Engineer: The target is a Cep192-like domain-containing protein from Clytia hemisphaerica: MVTSDRLGNIFLKDDVVEFPATKVGKTKEMKFRLCNDGTEVTRIRLSGFHSPFSVVEKHTKLFLKPKSYIRVPVTFTLTVANSSFTGLIIVSLDNQQQNGGNICVQLNGTSSF

The starting binder is an antibody Fv: VH: QVQLQESGAELVRPGASVKLSCKASGYSLFRGWMNWVKQRPGQGLEWIGNITASTGIANYNQKFKDKATLTVDKSSNTAYIQLSSPTSEDSAVYYCTRLLNVREYWGQGTTLTVSA VL: DIQLTQSPALMSASPGEKVTMTCSASSSIYGMYWYQQKPRSSPKPWIYLTNNLYSGVPARFSGSGSGTSYSLTISSMEAEDAATYYCQQLFHEPPTFGGGTKLELK

Modelled complex:
Amino acid sequence: MVTSDRLGNIFLKDDVVEFPATKVGKTKEMKFRLCNDGTEVTRIRLSGFHSPFSVVEKHTKLFLKPKSYIRVPVTFTLTVANSSFTGLIIVSLDNQQQNGGNICVQLNGTSSF
Amino acid sequence: QVQLQESGAELVRPGASVKLSCKASGYSLFRGWMNWVKQRPGQGLEWIGNITASTGIANYNQKFKDKATLTVDKSSNTAYIQLSSPTSEDSAVYYCTRLLNVREYWGQGTTLTVSA
Amino acid sequence: DIQLTQSPALMSASPGEKVTMTCSASSSIYGMYWYQQKPRSSPKPWIYLTNNLYSGVPARFSGSGSGTSYSLTISSMEAEDAATYYCQQLFHEPPTFGGGTKLELK
């Protein structure tokens, strides 16, 4: 079993988001859990995602309270039949240097037929 | 430690179907796609297709849809590529890989030689 | 299919030199992936989404670009950097690779 990487006290309960098989032109929503098991509020930034995957703007910069988690919605809108898409979301500390550590969520989407 | 272990080198005659394997350890195939990539000198790297273990759905590069068949065996955590009617054009190194992920892993490659 | 054109196909650099190689896409994409390959080895993931280094990649490597034009830079060449580098896109099916840039130690 591969375990999720950590960014200090920040970690992912769900480091892969598998969208259910999706018809062309339809949108599906899935969520991943982003956790803080530390003692301080932590500022988080989400980046690196692109079409056909999307995150609502208000969820791209987050304050994550100590000993808590947040479920982050991600949408997938399929535009081409008989295709598969892989994407990712980069999770970083908003106050971290650019070469600092990141953790990532893998996103997988495919057509139903 | 995550590893993708591919089957050993194969020498086959033209027309003799061949099946190559990729066993994942330290990692479950159910958490995504397994991709296959072909590498020939002068042809570079070519994506053959992928397969989602949870659904059994494979997506193929159109170039390979009549050549390659991708399958998975969930119980053995192993992905397979079968090549139909091999010719000398199929002589290459075949890689299995997670492709395009921060936790991207590549197998060591399987050399297939199709004798003239 | 998105064609990726790498330039130059072959280059050499002395230790300490700055190295820059390019990858051009036939149409606009959202980023670029880079691989390092040495003889008798599988491609190693090197850079993801244009400018993010995979774990274990030396800090002397960097990536940049947008749209159709992308580059990989080594700030100071070291002997171990001699290899073939491939660019790749995954945003349009099928995923495609560049033809490679072979970097040799001068």
């Amino acid at each position: 079993m591969v375990t999720s990487d950590r960014l200090g006290n920040i970690f992912l309960k769900d480091d892969v988001v598998e969208f259910p098989a999706t018809k062309v032109g339809k949108t599906k929503e899935m969520k991943f859990r982003l956790c803080n098991d530390g003692t301080e509020v932590t500022r988080i930034r989400l980046s690196g995602f692109h079409s056909p995957f999307s995150v609502v703007e208000k969820h791209t910069k987050l304050f994550l309270k100590p000993k808590s988690y947040i479920r982050v919605p991600v949408t997938f809108t399929l535009t081409v039949a008989n295709s598969s898409f892989t994407g990712l979301i980069i999770v970083s500390l908003d106050n971290q240097q650019q070469n600092g550590g990141n953790i990532c969520v893998q996103l997988n989407g495919t057509s139903s037929f | 430690q995550v590893q993708l272990q591919e089957s050993g080198a194969e020498l086959v005659r033209p027309g003799a179907s061949v099946k190559l394997s990729c066993k994942a350890s330290g990692y479950s195939l159910f958490r995504g796609w397994m991709n296959w990539v072909k590498q020939r000198p002068g042809q570079g790297l070519e994506w053959i297709g992928n397969i989602t273990a949870s659904t059994g759905i494979a997506n193929y590069n159109q170039k390979f849809k009549d050549k390659a068949t991708l399958t998975v065996d969930k119980s053995s955590n192993t992905a397979y590529i079968q090549l139909s009617s091999p010719t000398s054009e199929d002589s290459a190194v075949y890689y299995c890989t997670r492709l395009l992920n921060v936790r991207e892993y590549w197998g060591q490659g399987t050399t297939l030689t199709v004798s003239a | 299919d998105i064609q990726l054109t790498q330039s130059p196909a072959l280059m050499s650099a002395s230790p300490g030199e700055k190295v820059t190689m390019t990858c051009s896409a036939s149409s606009s994409i959202y980023g670029m992936y880079w691989y390092q390959q040495k003889p008798r080895s599988s491609p190693k993931p090197w850079i993801y989404l244009t400018n993010n280094l995979y774990s274990g990649v030396p800090a002397r490597f960097s990536g940049s670009g947008s749209g159709t034009s992308y580059s990989l830079t080594i700030s100071s060449m070291e002997a171990e950097d001699a290899a073939t580098y491939y660019c790749q896109q995954l945003f349009h099916e099928p995923p495609t690779f560049g033809g490679g840039t072979k970097l040799e130690l001068k």

Where do they meet?

Analyst: Binder residues are marked HC or LC and numbered sequentially along each chain; unmarked residues are the target's. HC W33 lies against the strand residues S84, F85, N108 and T110, and LC L49 against G48 and L88. HC R31 and HC R103 form salt bridges with D15, while LC Y30 and LC F91 rest on H50. These structures are modeled, and every binding effect is a prediction drawn from them, not a measurement.

Engineer: Take HC R103→Y with LC Y33→H. The CDR-H3 arginine pairs with D5 and D15, touches V2 and S4, and hydrogen-bonds to the T3 backbone; the tyrosine grazes L88. Which binds more strongly, this variant or the starting design?

Analyst: The starting design, by prediction, so it remains the running best. The variant has no reliable placement. Tyrosine cannot balance the aspartates' charge, a plausible cost, though the LC mutation may contribute.

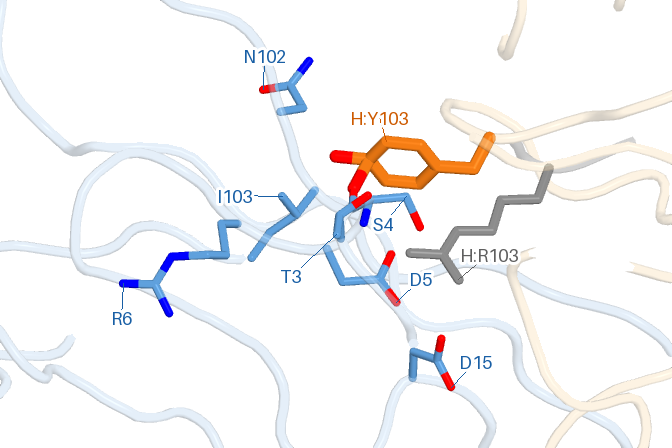
HC R103→Y near T3, D5 and D15, with the old side chain gray, the new one orange and target residues blue. Dashes in these pictures mark polar contacts in a single prediction; the text counts only contacts that most of the models share.

Engineer: HC R98, at the base of CDR-H3, makes no consistent target contact. Is binding lost with HC R98→Y?

Analyst: Yes, predicted binding declines, and the docking becomes uncertain. Contacts don't explain it; the arginine may support the loop's shape.

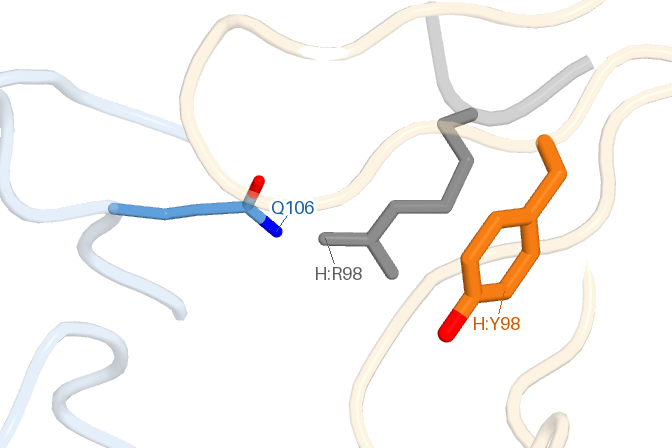
HC R98→Y beside Q106.

Engineer: LC E93, in CDR-L3, rests on S83 and hydrogen-bonds to S84. Would you expect LC E93→N to help the binder engage?

Analyst: Yes, it is predicted to help, and it becomes the running best. Asparagine bonds to the S84 backbone, although HC R103 loses touch with S4. A shorter, neutral amide probably suits this uncharged strand edge.

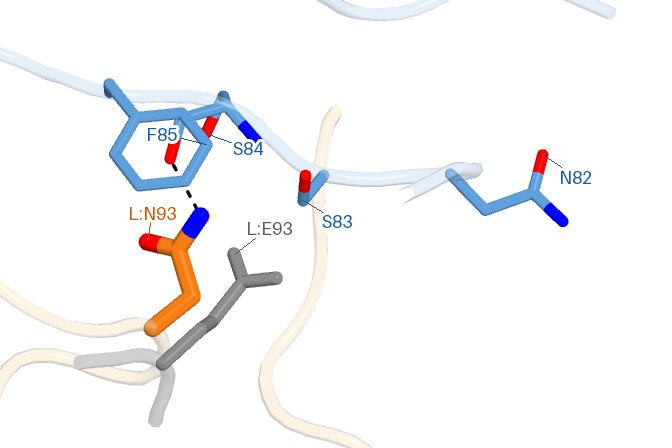
LC E93→N with S83, S84 and F85.

Engineer: Next come HC Y27→L and HC N59→S. The tyrosine now has no stable contact, and the CDR-H2 asparagine lies against S84. How does this variant rank against the running best?

Analyst: The running best is predicted to bind far more strongly. The variant finds no convincing fit. Serine may fall short of S84, or leucine may unsettle CDR-H1; the effects can't be separated.

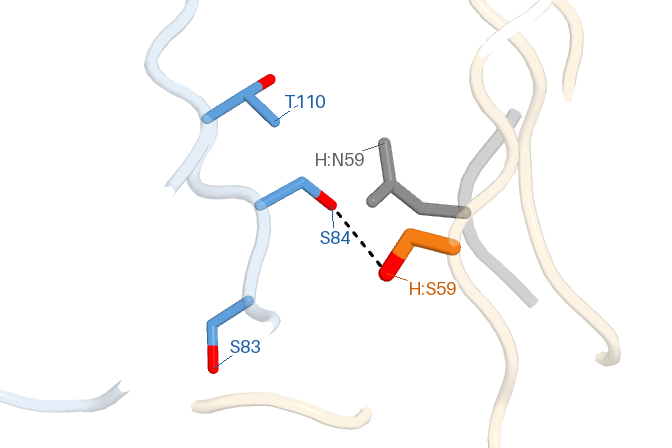
HC N59→S near S83, S84 and T110.

Engineer: HC W33, in CDR-H1, covers S84 and N108, while LC N52, in CDR-L2, brushes I90 and N102. Is binding lost with HC W33→P plus LC N52→R?

Analyst: Yes, modeled binding weakens, with no trustworthy arrangement. Proline removes a broad ring and constrains the backbone, while arginine adds bulk and charge. Either could be responsible.

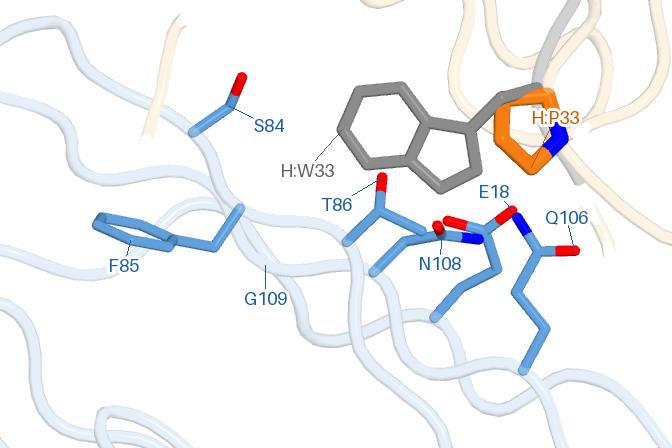
HC W33→P with S84, F85 and N108.

Engineer: LC Y30, in CDR-L1, leans on H50. Should LC Y30→L help?

Analyst: No, it is expected to hinder engagement severely, and the complex is left poorly defined. In this binding orientation, leucine may be a poor replacement for a flat ring against histidine.

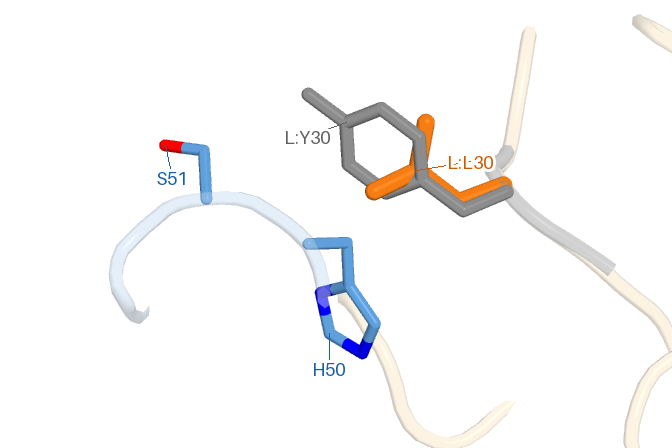
LC Y30→L near H50 and S51, with the variant laid onto the earlier design's pose.

Engineer: Consider HC W33→F with HC I57→V. The tryptophan sits on S84 and N108, and the CDR-H2 isoleucine just reaches T110. Which binds more strongly, variant or running best?

Analyst: The variant appears stronger in the prediction and takes over. Phenylalanine keeps those contacts and adds G109 and T110, while valine skims S111. HC N59 gains a hydrogen bond to the S83 backbone, and HC L100 settles on L88. Smaller side chains may let the strands sit closer, but neither mutation can take sole credit.

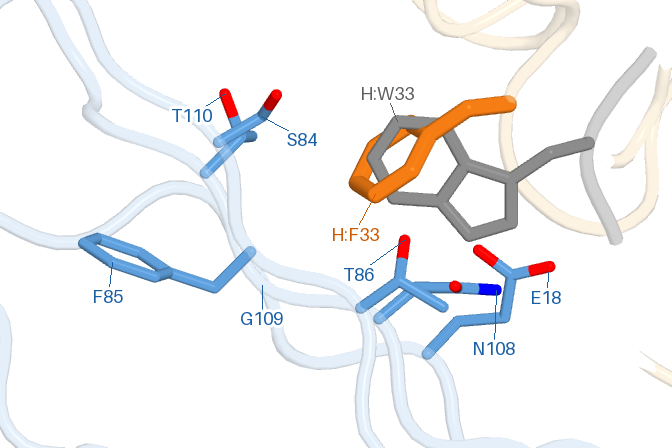
HC W33→F with S84, N108, G109 and T110.

Engineer: Now HC N101→R, LC N52→R and LC H92→Y. HC N101, in CDR-H3, grazes Q106; LC N52 grazes I90 and N102; LC H92, in CDR-L3, has no regular partner. Is binding lost?

Analyst: Yes, predicted binding falls sharply, and no dependable pose emerges. All three side chains grow, so crowding is possible, but no culprit can be singled out.

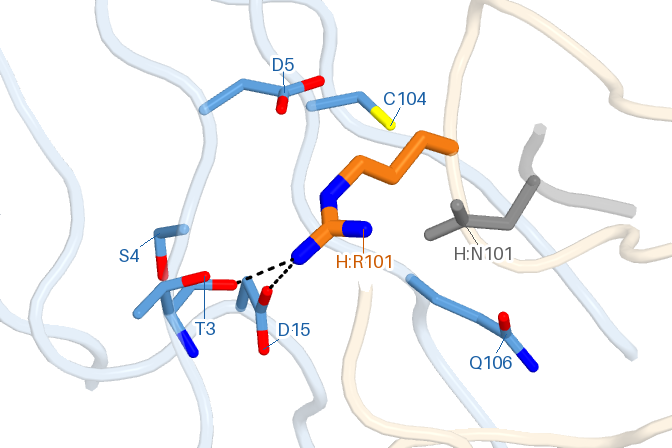
HC N101→R near D5, D15 and Q106.

Engineer: LC Y30 rests on H50, which LC F91, in CDR-L3, touches lightly. Would you expect LC Y30→I with LC F91→L to help?

Analyst: No, the pair should hinder modeled engagement. Isoleucine still meets H50, and leucine skims H50, T86 and G87. However, the binder shifts, losing hydrogen bonds from HC N50 to S84 and from HC N59 to S83 and T110. Removing both rings seems to disturb the heavy chain's fit.

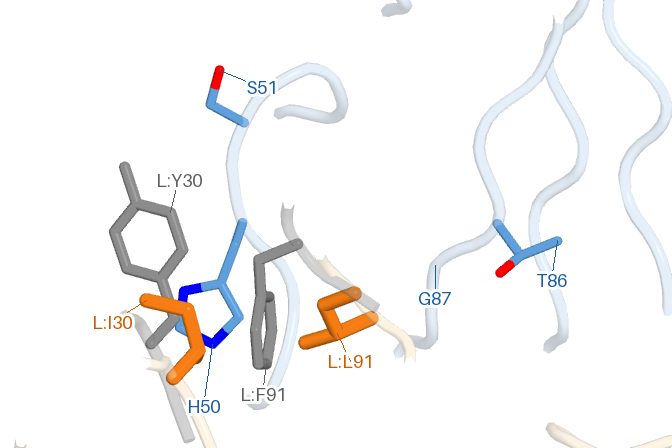
LC Y30→I and LC F91→L with H50, T86 and G87.

Engineer: Rank HC N101→R alone, replacing that light touch on Q106, against the running best.

Analyst: The running best has the stronger computed binding. Arginine does form a salt bridge with D15 and pack against Q106, and LC N93 picks up S83. But HC N59 lets go of S83, and the framework residue LC Y48 leaves C104. In this setting, the charge pair apparently doesn't repay those losses.

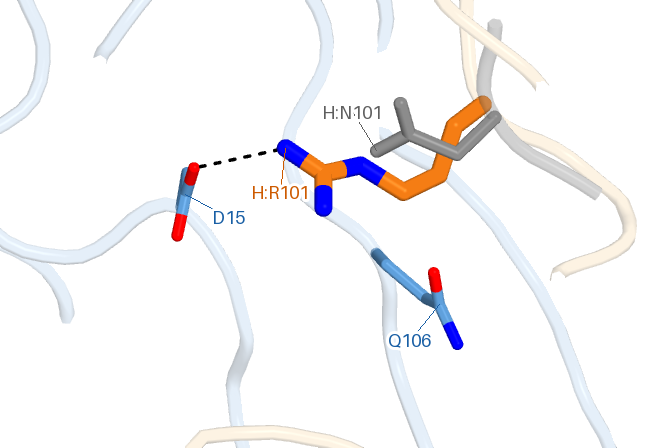
HC N101→R with D15 and Q106.

Engineer: Is binding lost when HC N101→R, at the Q106 contact, comes with HC V102→L, whose valine currently has no lasting contact?

Analyst: Yes, the predicted loss is large. Leucine reaches C104, but arginine only brushes S4 and Q106, without the salt bridge. The pose moves, taking HC L100 off T86 and L88, and LC Y48 off I90. This CDR-H3 may be too bulky to seat properly.

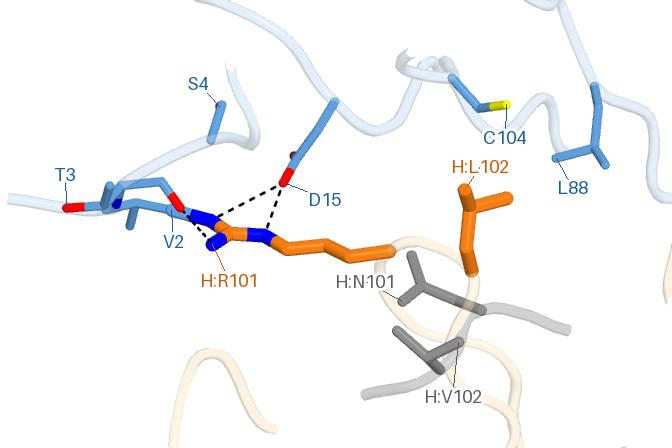
HC N101→R and HC V102→L near S4, D15 and C104, with the old binder laid onto the new pose.

Engineer: HC F33 covers S84, N108, G109 and T110, and HC L100, in CDR-H3, covers T86 and L88. Should HC F33→M with HC L100→F help?

Analyst: No, engagement is predicted to suffer. Methionine retains only N108, and the new phenylalanine merely grazes Q106. The binder repositions, and HC N59 loses its bonds to S83 and T110. Both sites give up packing, so both may contribute.

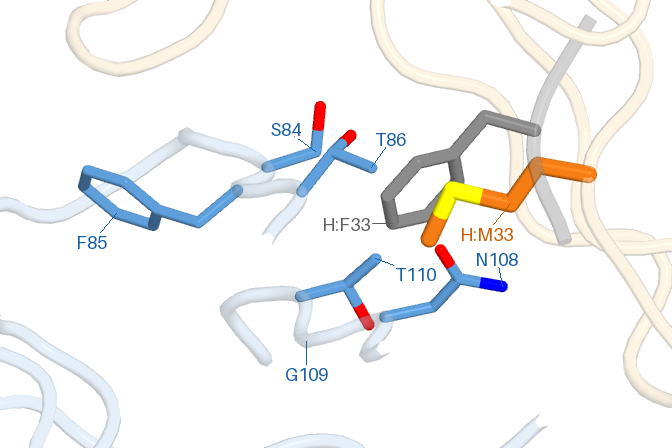
HC F33→M with S84, N108, G109 and T110.

Engineer: Take HC L100→Q, HC V102→L and LC Y30→I. The leucine sits on T86 and L88, the valine lacks a steady partner, and the tyrosine lies on H50. Which ranks higher, variant or running best?

Analyst: The variant is predicted to be far stronger and becomes the running best. The pose changes: HC Q100 only skims Q106, HC L102 packs against C104 and Q106 with a backbone hydrogen bond to Q106, and LC I30 moves onto G48 and L88. HC F33 gains F85, HC T52 bonds to T110, and HC V57 reaches N82. Those gains seem to outweigh losing the HC R31 salt bridge to D15 and the HC N59 bond to S83 and packing on S84. Both HC L102 and LC I30 appeared in weaker variants, so the benefit probably depends on the combination.

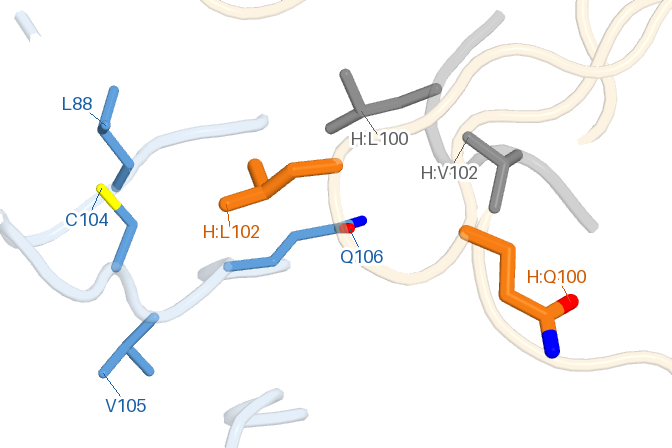
HC V102→L and HC L100→Q with L88, C104 and Q106, with the old binder laid onto the new pose.

Engineer: HC L102 holds C104 and Q106. LC F91 now lies across T86, G87 and L88, its backbone bonded to H50. Is binding lost with HC L102→T plus LC F91→N?

Analyst: Yes, computed binding drops steeply, and the binder can't be placed with confidence. Both mutations put smaller polar groups where hydrophobic ones packed, likely weakening the center of the interface.

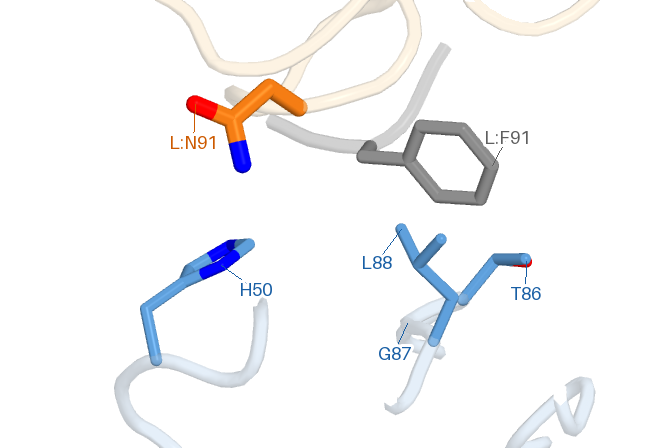
LC F91→N near H50, T86, G87 and L88, with the variant laid onto the earlier design's pose.

Engineer: HC A58, in CDR-H2, brushes N82, and LC I30 sits on G48 and L88. LC N52 now packs against T3 and hydrogen-bonds to it, backbone included. Would HC A58→T, LC I30→Y and LC N52→R help?

Analyst: No, they are expected to hinder engagement badly, leaving the pose unresolved. Arginine may disrupt the T3 bonds, and tyrosine may no longer fit. Every variant carrying LC N52→R has ranked lower, though always with other mutations.

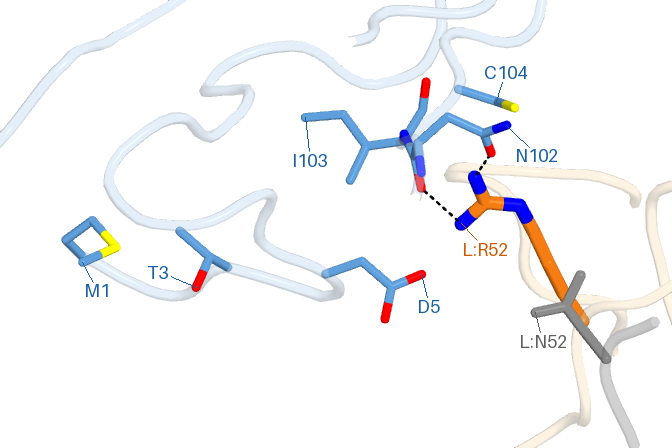
LC N52→R near M1, T3 and D5.

Engineer: LC F91→Y adds a hydroxyl to the ring lying on T86, G87 and L88. How does it rank against the running best?

Analyst: The running best is predicted to bind much more strongly, and the variant has no credible docking. The ring probably fits too snugly to accommodate a hydroxyl, which would need both room and a polar partner.

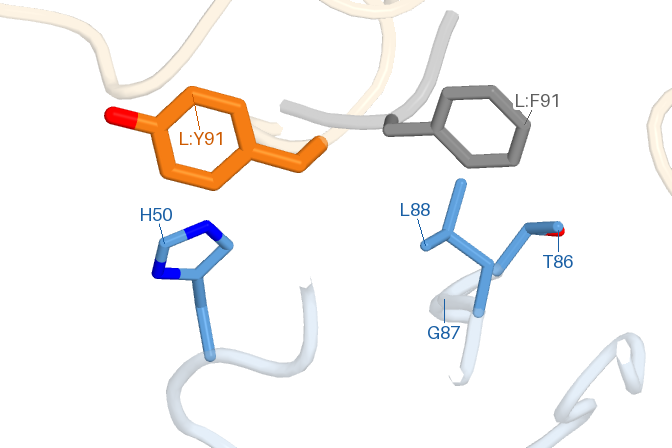
LC F91→Y with H50, T86, G87 and L88.

Engineer: HC N101 now hydrogen-bonds to D15 and, through its backbone, to Q106. LC H92 rests on H50. Is binding lost with HC N101→R plus LC H92→Y?

Analyst: No, predicted binding improves, and the variant is kept. Arginine packs against D15 and forms a salt bridge while preserving the Q106 bond; tyrosine stays on H50. LC L49 gains C104, and LC N52 gains V2. The altered pose may now accommodate an arginine that was unhelpful earlier, although the tyrosine could share the credit.

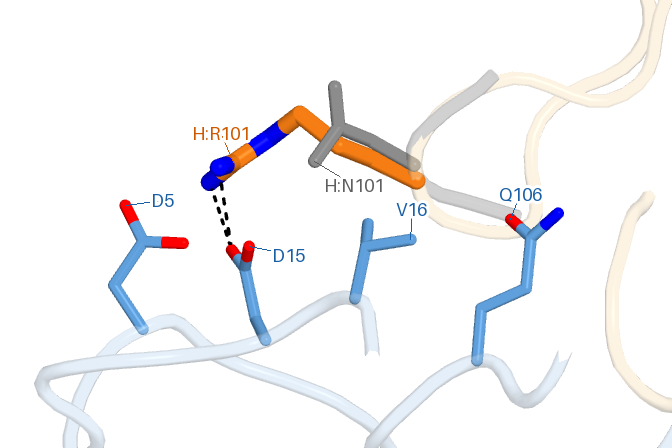
HC N101→R with D15 and Q106.

Engineer: Which design is best overall?

Analyst: That last variant, predicted to bind far better than the start, with a confidently modeled interface. It carries HC W33→F, I57→V, L100→Q, N101→R and V102→L, plus LC Y30→I, H92→Y and E93→N: VH: QVQLQESGAELVRPGASVKLSCKASGYSLFRGFMNWVKQRPGQGLEWIGNITASTGVANYNQKFKDKATLTVDKSSNTAYIQLSSPTSEDSAVYYCTRLQRLREYWGQGTTLTVSA VL: DIQLTQSPALMSASPGEKVTMTCSASSSIIGMYWYQQKPRSSPKPWIYLTNNLYSGVPARFSGSGSGTSYSLTISSMEAEDAATYYCQQLFYNPPTFGGGTKLELK

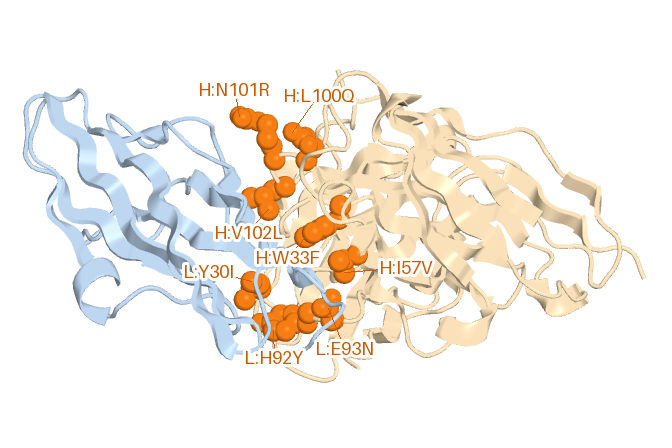
The final complex, with the target pale blue, the binder pale orange and side chains that differ from the start as orange spheres.

Engineer: So what does this target want from a binder?

Analyst: The predictions favor hydrophobic packing across its strands: phenylalanine at HC 33 over S84, F85, N108 and T110, leucine at HC 102 on C104 and Q106, isoleucine at LC 30 on G48 and L88, and phenylalanine at LC 91 over T86 to L88. CDR-H3 adds backbone hydrogen bonds to Q106.

Around that core, they favor neutral hydrogen-bonding groups: HC N50, HC N59 and LC N93 at S84, HC T52 at T110, and LC N51 and LC N52 at the target's N-terminus. Arginine at HC 101 appears to suit D15, but only with the reworked neighbors in place, and here it comes with tyrosine at LC 92 against H50.

They argue against tyrosine at LC 91 or HC 98 and, less conclusively, against arginine at LC 52 or giving up the rings at HC 33 and LC 91. Above all, they favor judging a side chain with its neighbors, because an attractive new contact can cost better ones elsewhere.